The target is the HECT domain of the *Drosophila melanogaster* E3 ubiquitin-protein ligase hyd.

Target sequence: FNDESSEGPDKLLKFKKWFWSIVEKMNIMERQDLVYFWTGSPALPASEEGFQPLPSVTIRPADDSHLPTANTCISRLYIPLYSSKSILRSKMLMAIKSKNFGFV

Starting nanobody, numbered sequentially rather than by an antibody scheme: EVQLVESGGGVVQPGGSLRLSCAASGFSFITFIEYWYRQAAGIERELIARINLDGTTTYVDSVKGRFTISRDNSENTMYLQMNSLRAEDTGLYYCAKFVLLKETLGLDIIWGQGTLVTVSS

Computed backbone of the complex, before any changes:
Amino acid sequence: FNDESSEGPDKLLKFKKWFWSIVEKMNIMERQDLVYFWTGSPALPASEEGFQPLPSVTIRPADDSHLPTANTCISRLYIPLYSSKSILRSKMLMAIKSKNFGFV
Amino acid sequence: EVQLVESGGGVVQPGGSLRLSCAASGFSFITFIEYWYRQAAGIERELIARINLDGTTTYVDSVKGRFTISRDNSENTMYLQMNSLRAEDTGLYYCAKFVLLKETLGLDIIWGQGTLVTVSS
């Protein structure tokens, strides 16, 4: 979890709670779409070393007009610090359903 | 911290059956993919069974038709039914899950400590 938004900890904590709640309520198809969007392919290595680097979320500066993006080579999900939970939910669902790998 | 705990291992004769269970303890997480691995002495740990979110499963050829991976979503418990056991199935069996961890908001693989299965006459 990385914060590039330059916002205070109260907004970040609220955003983290929104993110968890949204993913928790996703149906099976939406969860599959999220993992594919975030990682590109959920193929797991045979060894116990696992992911290198570990999948992560980076919070970008506030911008209600842009979609989340992902760098699947490093399994990094970039999410603007949206102004509301409803915007976060709408933008996340839109991005993961388009199967768009996005630009970093 | 999230921990997976395997159970159901033991000693069984060739042709016998065992059912392994994998239960989670600790913190909240959301599961995406579930696995069973095994490790025989002197060999690297190998993936033997996988179950996806949509319930589709895959198996390595050496266990196909004899082993069945399943889960109980209401109990957050995964199982491996092992039938027609052979001596070459002897080893340490691990469960693993690909998850979103609530505490870190990150994707990770979490592992059990293993349960020993011995197939001997």

All structures and effects on binding described here are computed rather than measured, and reflect how a structure prediction model judges the interface.

## Mutant 1

The binder receives four mutations: phenylalanine 29 to methionine, phenylalanine 32 to lysine and tyrosine 35 to methionine in CDR1, and leucine 53 to methionine in CDR2. Originally, Phe29 grazes target Trp20, Phe32 rests on target Arg31 and Val35, Tyr35 meets target Leu44, and Leu53 lies against target Arg31 and Gln32.

The mutant ranks far worse, so the starting nanobody remains the template. It cannot be placed reliably on the target. Lysine may be unwelcome beside the positive Arg31 and nonpolar Val35, although the four effects cannot be separated.

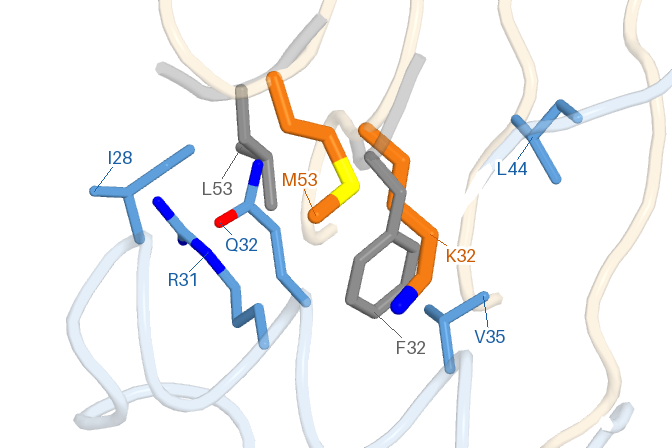
Leucine 53 to methionine and phenylalanine 32 to lysine, with old side chains gray, new ones orange, and target residues including Arg31, Gln32 and Val35 blue. Here and below, any dashes link polar atoms that lie close in one sampled model; the text counts only contacts that most of the models share.

## Mutant 2

Phenylalanine 32 to methionine is combined with two CDR3 mutations, threonine 104 to valine and leucine 107 to methionine. Phe32 contacts target Arg31 and Val35, Thr104 brushes target Phe1, and Leu107 sits on target Trp38 and Pro55.

This set is predicted to strengthen binding and becomes the template. Met32 keeps only Val35, and Val104 has no stable partner. Met107 retains both contacts and adds a backbone hydrogen bond with Pro55. Elsewhere some contacts are lost, while binder Tyr35, Arg50 and Asp54 gain target Phe51, Leu44 and Gln32, respectively. The benefit may come from the loops settling differently.

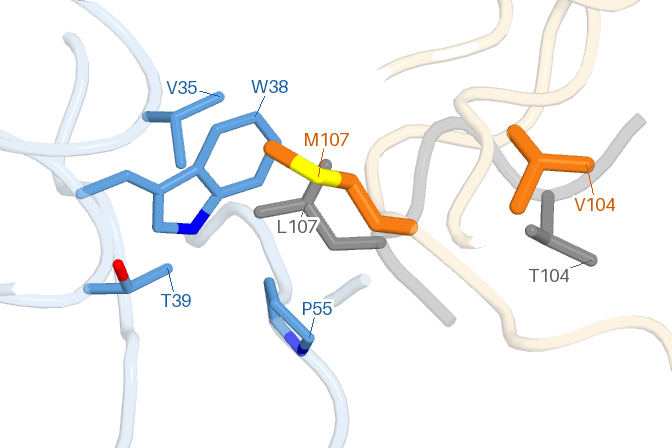
Leucine 107 to methionine and threonine 104 to valine, with target Val35, Trp38 and Pro55.

## Mutant 3

The mutations are phenylalanine 29 to serine, methionine 32 to phenylalanine, glutamate 103 to glycine and methionine 107 to leucine. The old residues touch, in order, target Trp20 (lightly), Val35, Lys17, and Trp38 with Pro55.

The ranking is essentially unchanged, and the template stays. Phe32 regains target Arg31 while Gly103 gives up Lys17, changes that may offset each other. Leu107 keeps the backbone bond to Pro55, which therefore does not require methionine.

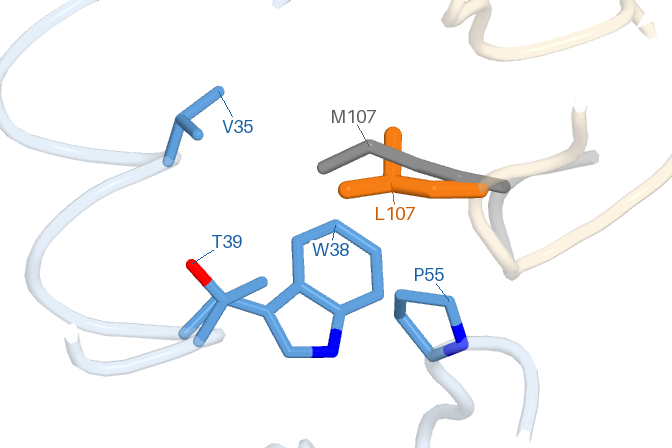
Methionine 107 to leucine beside target Val35, Trp38, Thr39 and Pro55.

## Mutant 4

Three reversions (methionine 32 to phenylalanine, valine 104 to threonine and methionine 107 to leucine) accompany isoleucine 109 to tyrosine in CDR3. Ile109 leans on target Phe51, Met32 on target Val35, and Met107 on target Trp38 and Pro55; Val104 has no lasting contact.

Predicted binding weakens sharply, and no dependable pose emerges. Tyr109 is the only difference from the starting nanobody, which does dock, suggesting that its large, hydroxyl-bearing ring fits poorly beside Phe51.

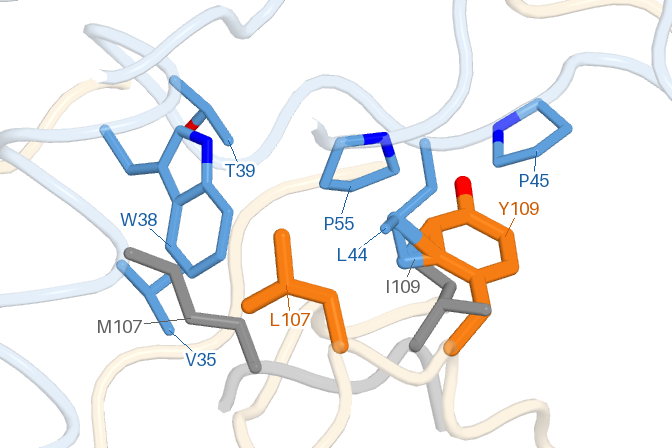
Methionine 107 to leucine and isoleucine 109 to tyrosine near target Trp38, Leu44 and Pro55, with the old binder overlaid on the new pose.

## Mutant 5

Serine 28 to isoleucine is paired with methionine 107 to phenylalanine. Ser28, in CDR1, just reaches target Trp20, whereas Met107 sits against target Trp38 and Pro55.

The pair ranks far worse and leaves the binder's position uncertain. A rigid ring may not fit where leucine and methionine both do, but Ile28 could also be responsible.

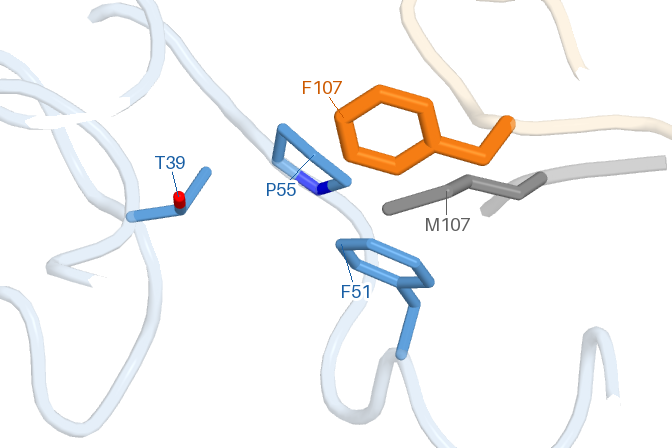
Methionine 107 to phenylalanine near target Thr39, Phe51 and Pro55, with the old binder superposed on the new pose.

## Mutant 6

Each CDR takes one mutation: threonine 31 to valine, aspartate 54 to threonine and glycine 106 to tyrosine. Thr31 skims target Arg31, Asp54 contacts target Gln32, and Gly106 passes lightly over target Trp38, Pro55, Ser56 and Val57.

Binding is predicted to be much weaker, with no credible complex. Gly106 lies between two residues that form backbone hydrogen bonds with the target, so a bulky side chain here could plausibly force the chains apart.

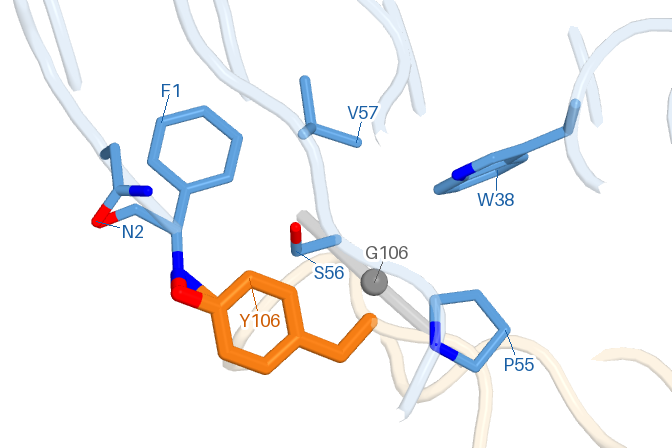
Glycine 106 to tyrosine among target Trp38, Pro55, Ser56 and Val57.

## Mutant 7

This mutant carries phenylalanine 29 to serine, glutamate 34 to methionine and aspartate 108 to glutamate. Phe29 and Asp108 make only glancing contact with target Trp20 and Leu54, respectively, and Glu34 has no consistent partner.

It ranks far below the template and lacks a reliable pose. The contacts do not explain this. Since Ser29 is tolerated in mutant 3 and Glu108 is a conservative change, one possibility is that Glu34 supports the binder's own loop structure.

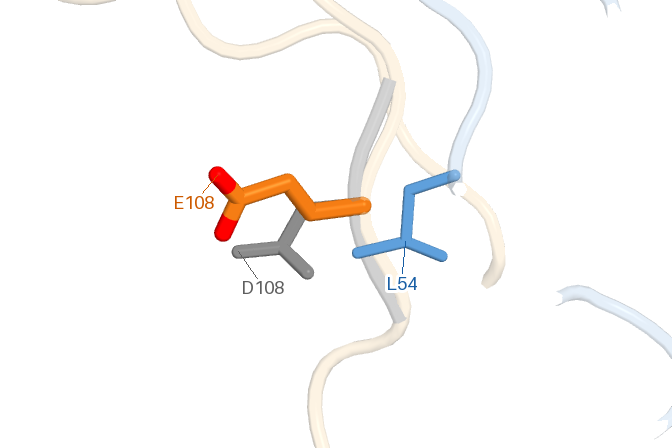
Aspartate 108 to glutamate beside target Leu54.

## Mutant 8

Methionine 32 to phenylalanine, methionine 107 to leucine and isoleucine 109 to tyrosine recur, now with Val104 retained. The replaced residues contact target Val35, Trp38 with Pro55, and Phe51, respectively.

The combination is predicted to weaken binding greatly, and its placement is unresolved. Phe32 and Leu107 dock together in mutant 3, so suspicion again falls on Tyr109.

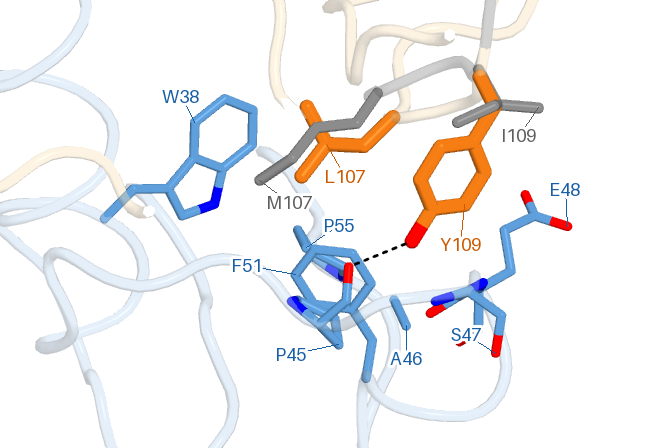
Isoleucine 109 to tyrosine and methionine 107 to leucine near target Trp38, Phe51 and Pro55, with the old binder laid over the new pose.

## Mutant 9

Both mutations lie in CDR3: phenylalanine 98 to leucine and lysine 102 to leucine. Phe98 touches target Phe51 and Pro55, and Lys102 lies against target Trp20.

Predicted binding holds about level, and neither mutation is adopted. Leu98 keeps only Phe51. Leu102 still meets Trp20, which suggests that lysine contributes mainly its hydrocarbon stem. Binder Tyr35 meanwhile trades target Leu44 and Phe51 for Pro45.

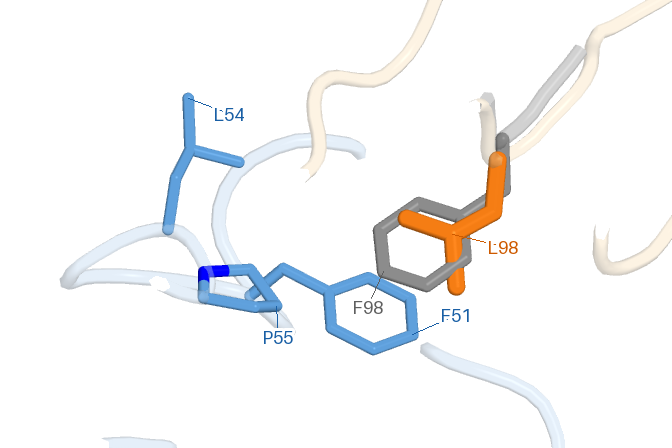
Phenylalanine 98 to leucine with target Phe51, Leu54 and Pro55.

## Mutant 10

Lysine 102 to methionine alters the same contact with target Trp20, while aspartate 108 to phenylalanine replaces a residue that scarcely reaches target Leu54.

The ranking falls steeply, and no trustworthy pose is found. Because position 102 accepts nonpolar leucine, the likelier cause is the exchange of a small, charged residue for an aromatic one at 108.

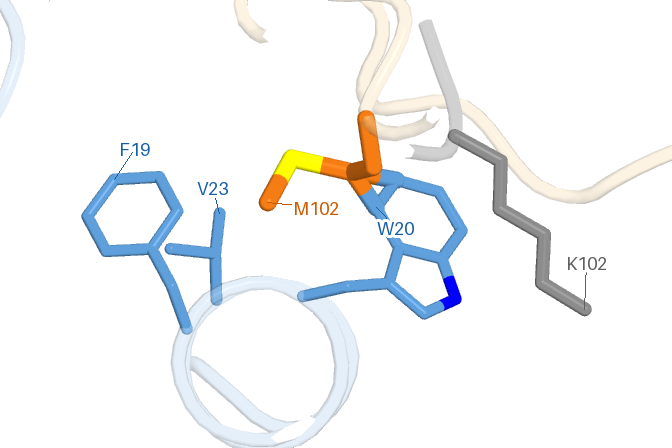
Lysine 102 to methionine with target Phe19, Trp20 and Val23.

## Mutant 11

Phenylalanine 29 to methionine and isoleucine 30 to histidine join isoleucine 109 to tyrosine. Phe29 grazes target Trp20, Ile30 nestles among target Trp20, Val23, Glu24 and Arg31, and Ile109 contacts target Phe51.

This mutant ranks far worse, without a well-defined complex. Polar histidine may suit the helical patch under Ile30 poorly, but Tyr109 alone could account for the loss.

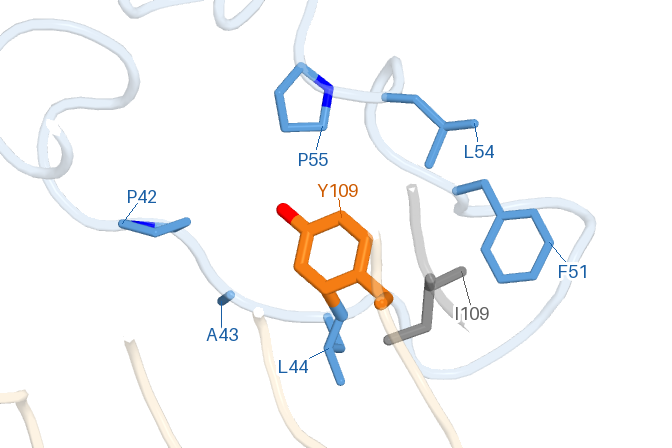
Isoleucine 109 to tyrosine with target Leu44, Phe51, Leu54 and Pro55.

## Mutant 12

Asparagine 52 to aspartate, in CDR2, accompanies methionine 32 to phenylalanine and methionine 107 to leucine. Asn52 has no regular partner; Met32 touches target Val35, and Met107 target Trp38 and Pro55.

The mutations are predicted to weaken binding, and the binder shifts. Phe32 adds target Arg31 and Asp52 brushes target Leu44, but Leu107 lacks the backbone bond to Pro55, and binder Leu47 and Leu53 lose Leu44 and Arg31, respectively. A new charge beside nonpolar Leu44 may drive the displacement.

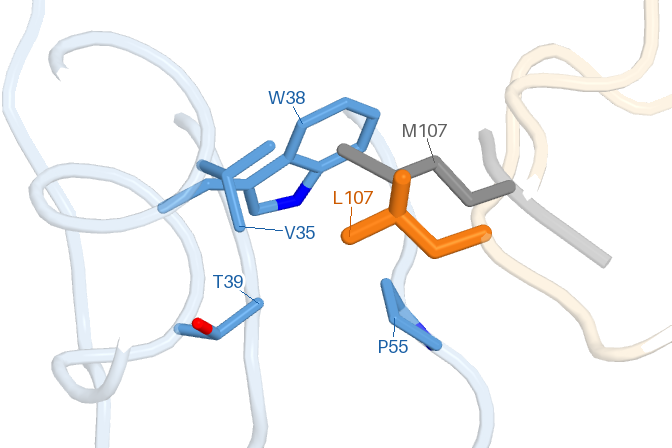
Methionine 107 to leucine with target Val35, Trp38, Thr39 and Pro55.

## Mutant 13

Three nonpolar residues change: isoleucine 30 to leucine, leucine 100 to isoleucine and leucine 105 to methionine. Ile30 contacts target Trp20, Val23, Glu24 and Arg31, and Leu100 target Phe19, Trp20 and Val23. Leu105 sits among target Phe1, Lys16, Phe19, Val57 and Ile59.

The mutant ranks about level with the template, which is retained. Leu30 loses Glu24 and Ile100 loses Phe19, while Met105 exchanges Phe1 for target Phe15 and preserves a backbone bond to Val57. These sites appear to accept nonpolar side chains of similar size.

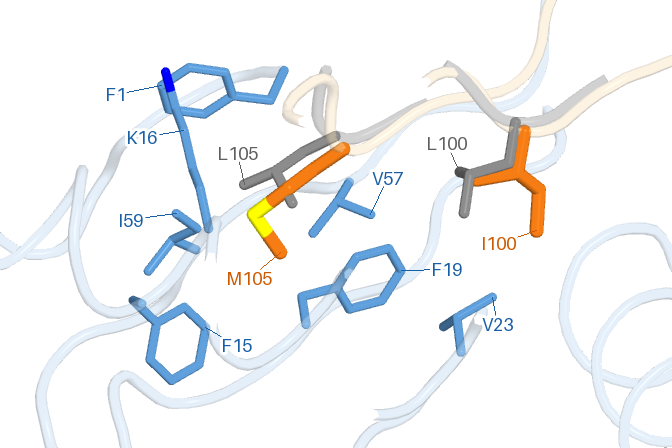
Leucine 105 to methionine and leucine 100 to isoleucine, with target Phe15, Phe19, Val23 and Val57.

## Mutant 14

The mutations are phenylalanine 29 to serine, glutamate 103 to proline, aspartate 108 to lysine and isoleucine 109 to tyrosine. Glu103 and Ile109 rest on target Lys17 and Phe51, while Phe29 and Asp108 skim target Trp20 and Leu54.

Much weaker binding is predicted, and the binder finds no convincing position. Tyr109 is again suspect, though proline's backbone constraint and the charge reversal at 108 may also disturb CDR3.

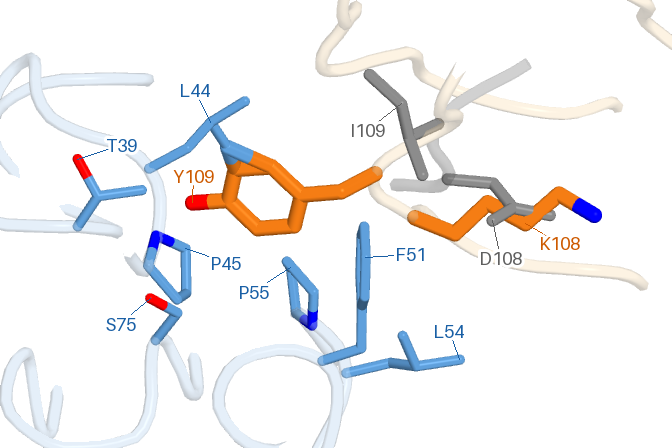
Isoleucine 109 to tyrosine and aspartate 108 to lysine, with target Leu44, Phe51, Leu54 and Pro55.

## Mutant 15

Phenylalanine 29 to serine and methionine 32 to phenylalanine are combined with phenylalanine 98 to leucine and leucine 101 to isoleucine. Phe29 and Leu101 lightly touch target Trp20, Met32 contacts target Val35, and Phe98 meets target Phe51 and Pro55.

The mutant ranks far better and becomes the template. Phe32 now reaches target Val23, Arg31, Leu34 and Val35, and binder Leu105 gains target Phe15. Leu98 keeps Phe51, while Ser29 and Ile101 remain peripheral. The smaller Leu98 may let Phe32 seat more deeply, as earlier mutants carrying only one of these mutations show no gain, but a contribution from Ser29 or Ile101 cannot be excluded.

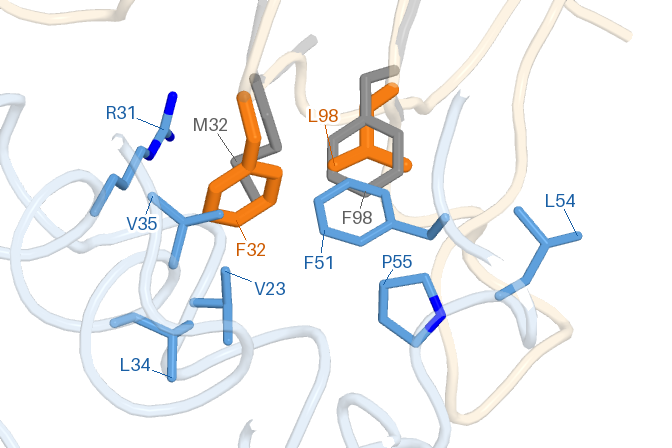
Methionine 32 to phenylalanine and phenylalanine 98 to leucine, with target Val23, Arg31, Leu34, Val35 and Phe51.

## Mutant 16

Methionine 107 to leucine is paired with aspartate 108 to glutamate. In the new template, Met107 contacts target Val35, Trp38 and Pro55, and Asp108 grazes target Leu54.

The pair is predicted to strengthen binding and is carried forward. Leu107 keeps Trp38, Pro55 and the backbone bond but loses Val35, and Glu108 has no persistent partner. These contacts leave the gain unexplained.

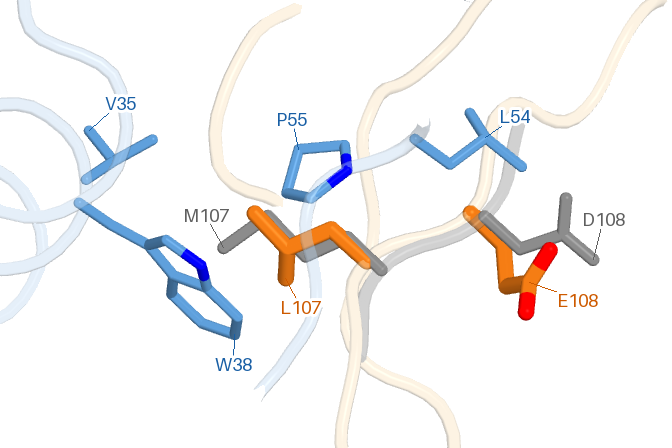
Methionine 107 to leucine and aspartate 108 to glutamate, with target Val35, Trp38, Leu54 and Pro55.

## The resulting design

Mutant 16 is the best design overall, ranking far better than the start with a confidently predicted interface. It differs from the starting nanobody at Ser29, Leu98, Ile101, Val104 and Glu108.

Final sequence: EVQLVESGGGVVQPGGSLRLSCAASGFSSITFIEYWYRQAAGIERELIARINLDGTTTYVDSVKGRFTISRDNSENTMYLQMNSLRAEDTGLYYCAKLVLIKEVLGLEIIWGQGTLVTVSS

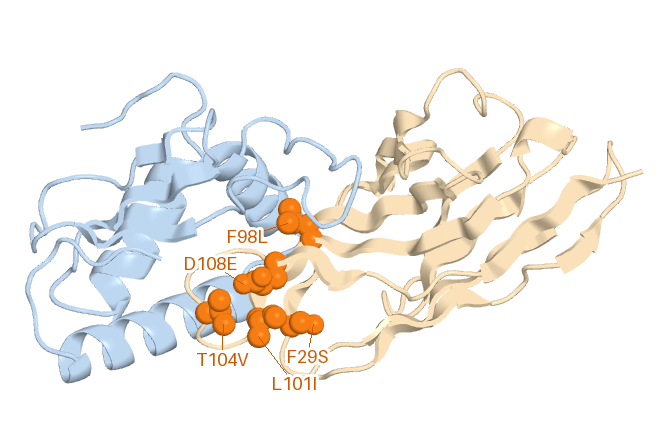
The final complex, with the target pale blue, the binder pale orange and side chains that differ from the start as orange spheres.

The predictions favor nonpolar coverage of the target's helices. Medium-sized aliphatic residues at binder positions 30 and 100 cover target Trp20 and Val23, and phenylalanine at 32, in a design that also has Leu98, reaches target Leu34 and Val35. Leucine or methionine suits 105 and 107, whose backbones bond to target Val57 and Pro55; the best design has leucine at both. Around this core, binder Tyr35, Leu47 and Arg50 gather on target Leu44, Leu53 meets target Arg31 and Gln32, and Ile109 meets target Phe51.

The predictions most clearly disfavor tyrosine at 109. With less certainty, because the mutations come in groups, they also argue against aromatic residues at 106 to 108, lysine at 32, aspartate at 52 and methionine in place of Glu34.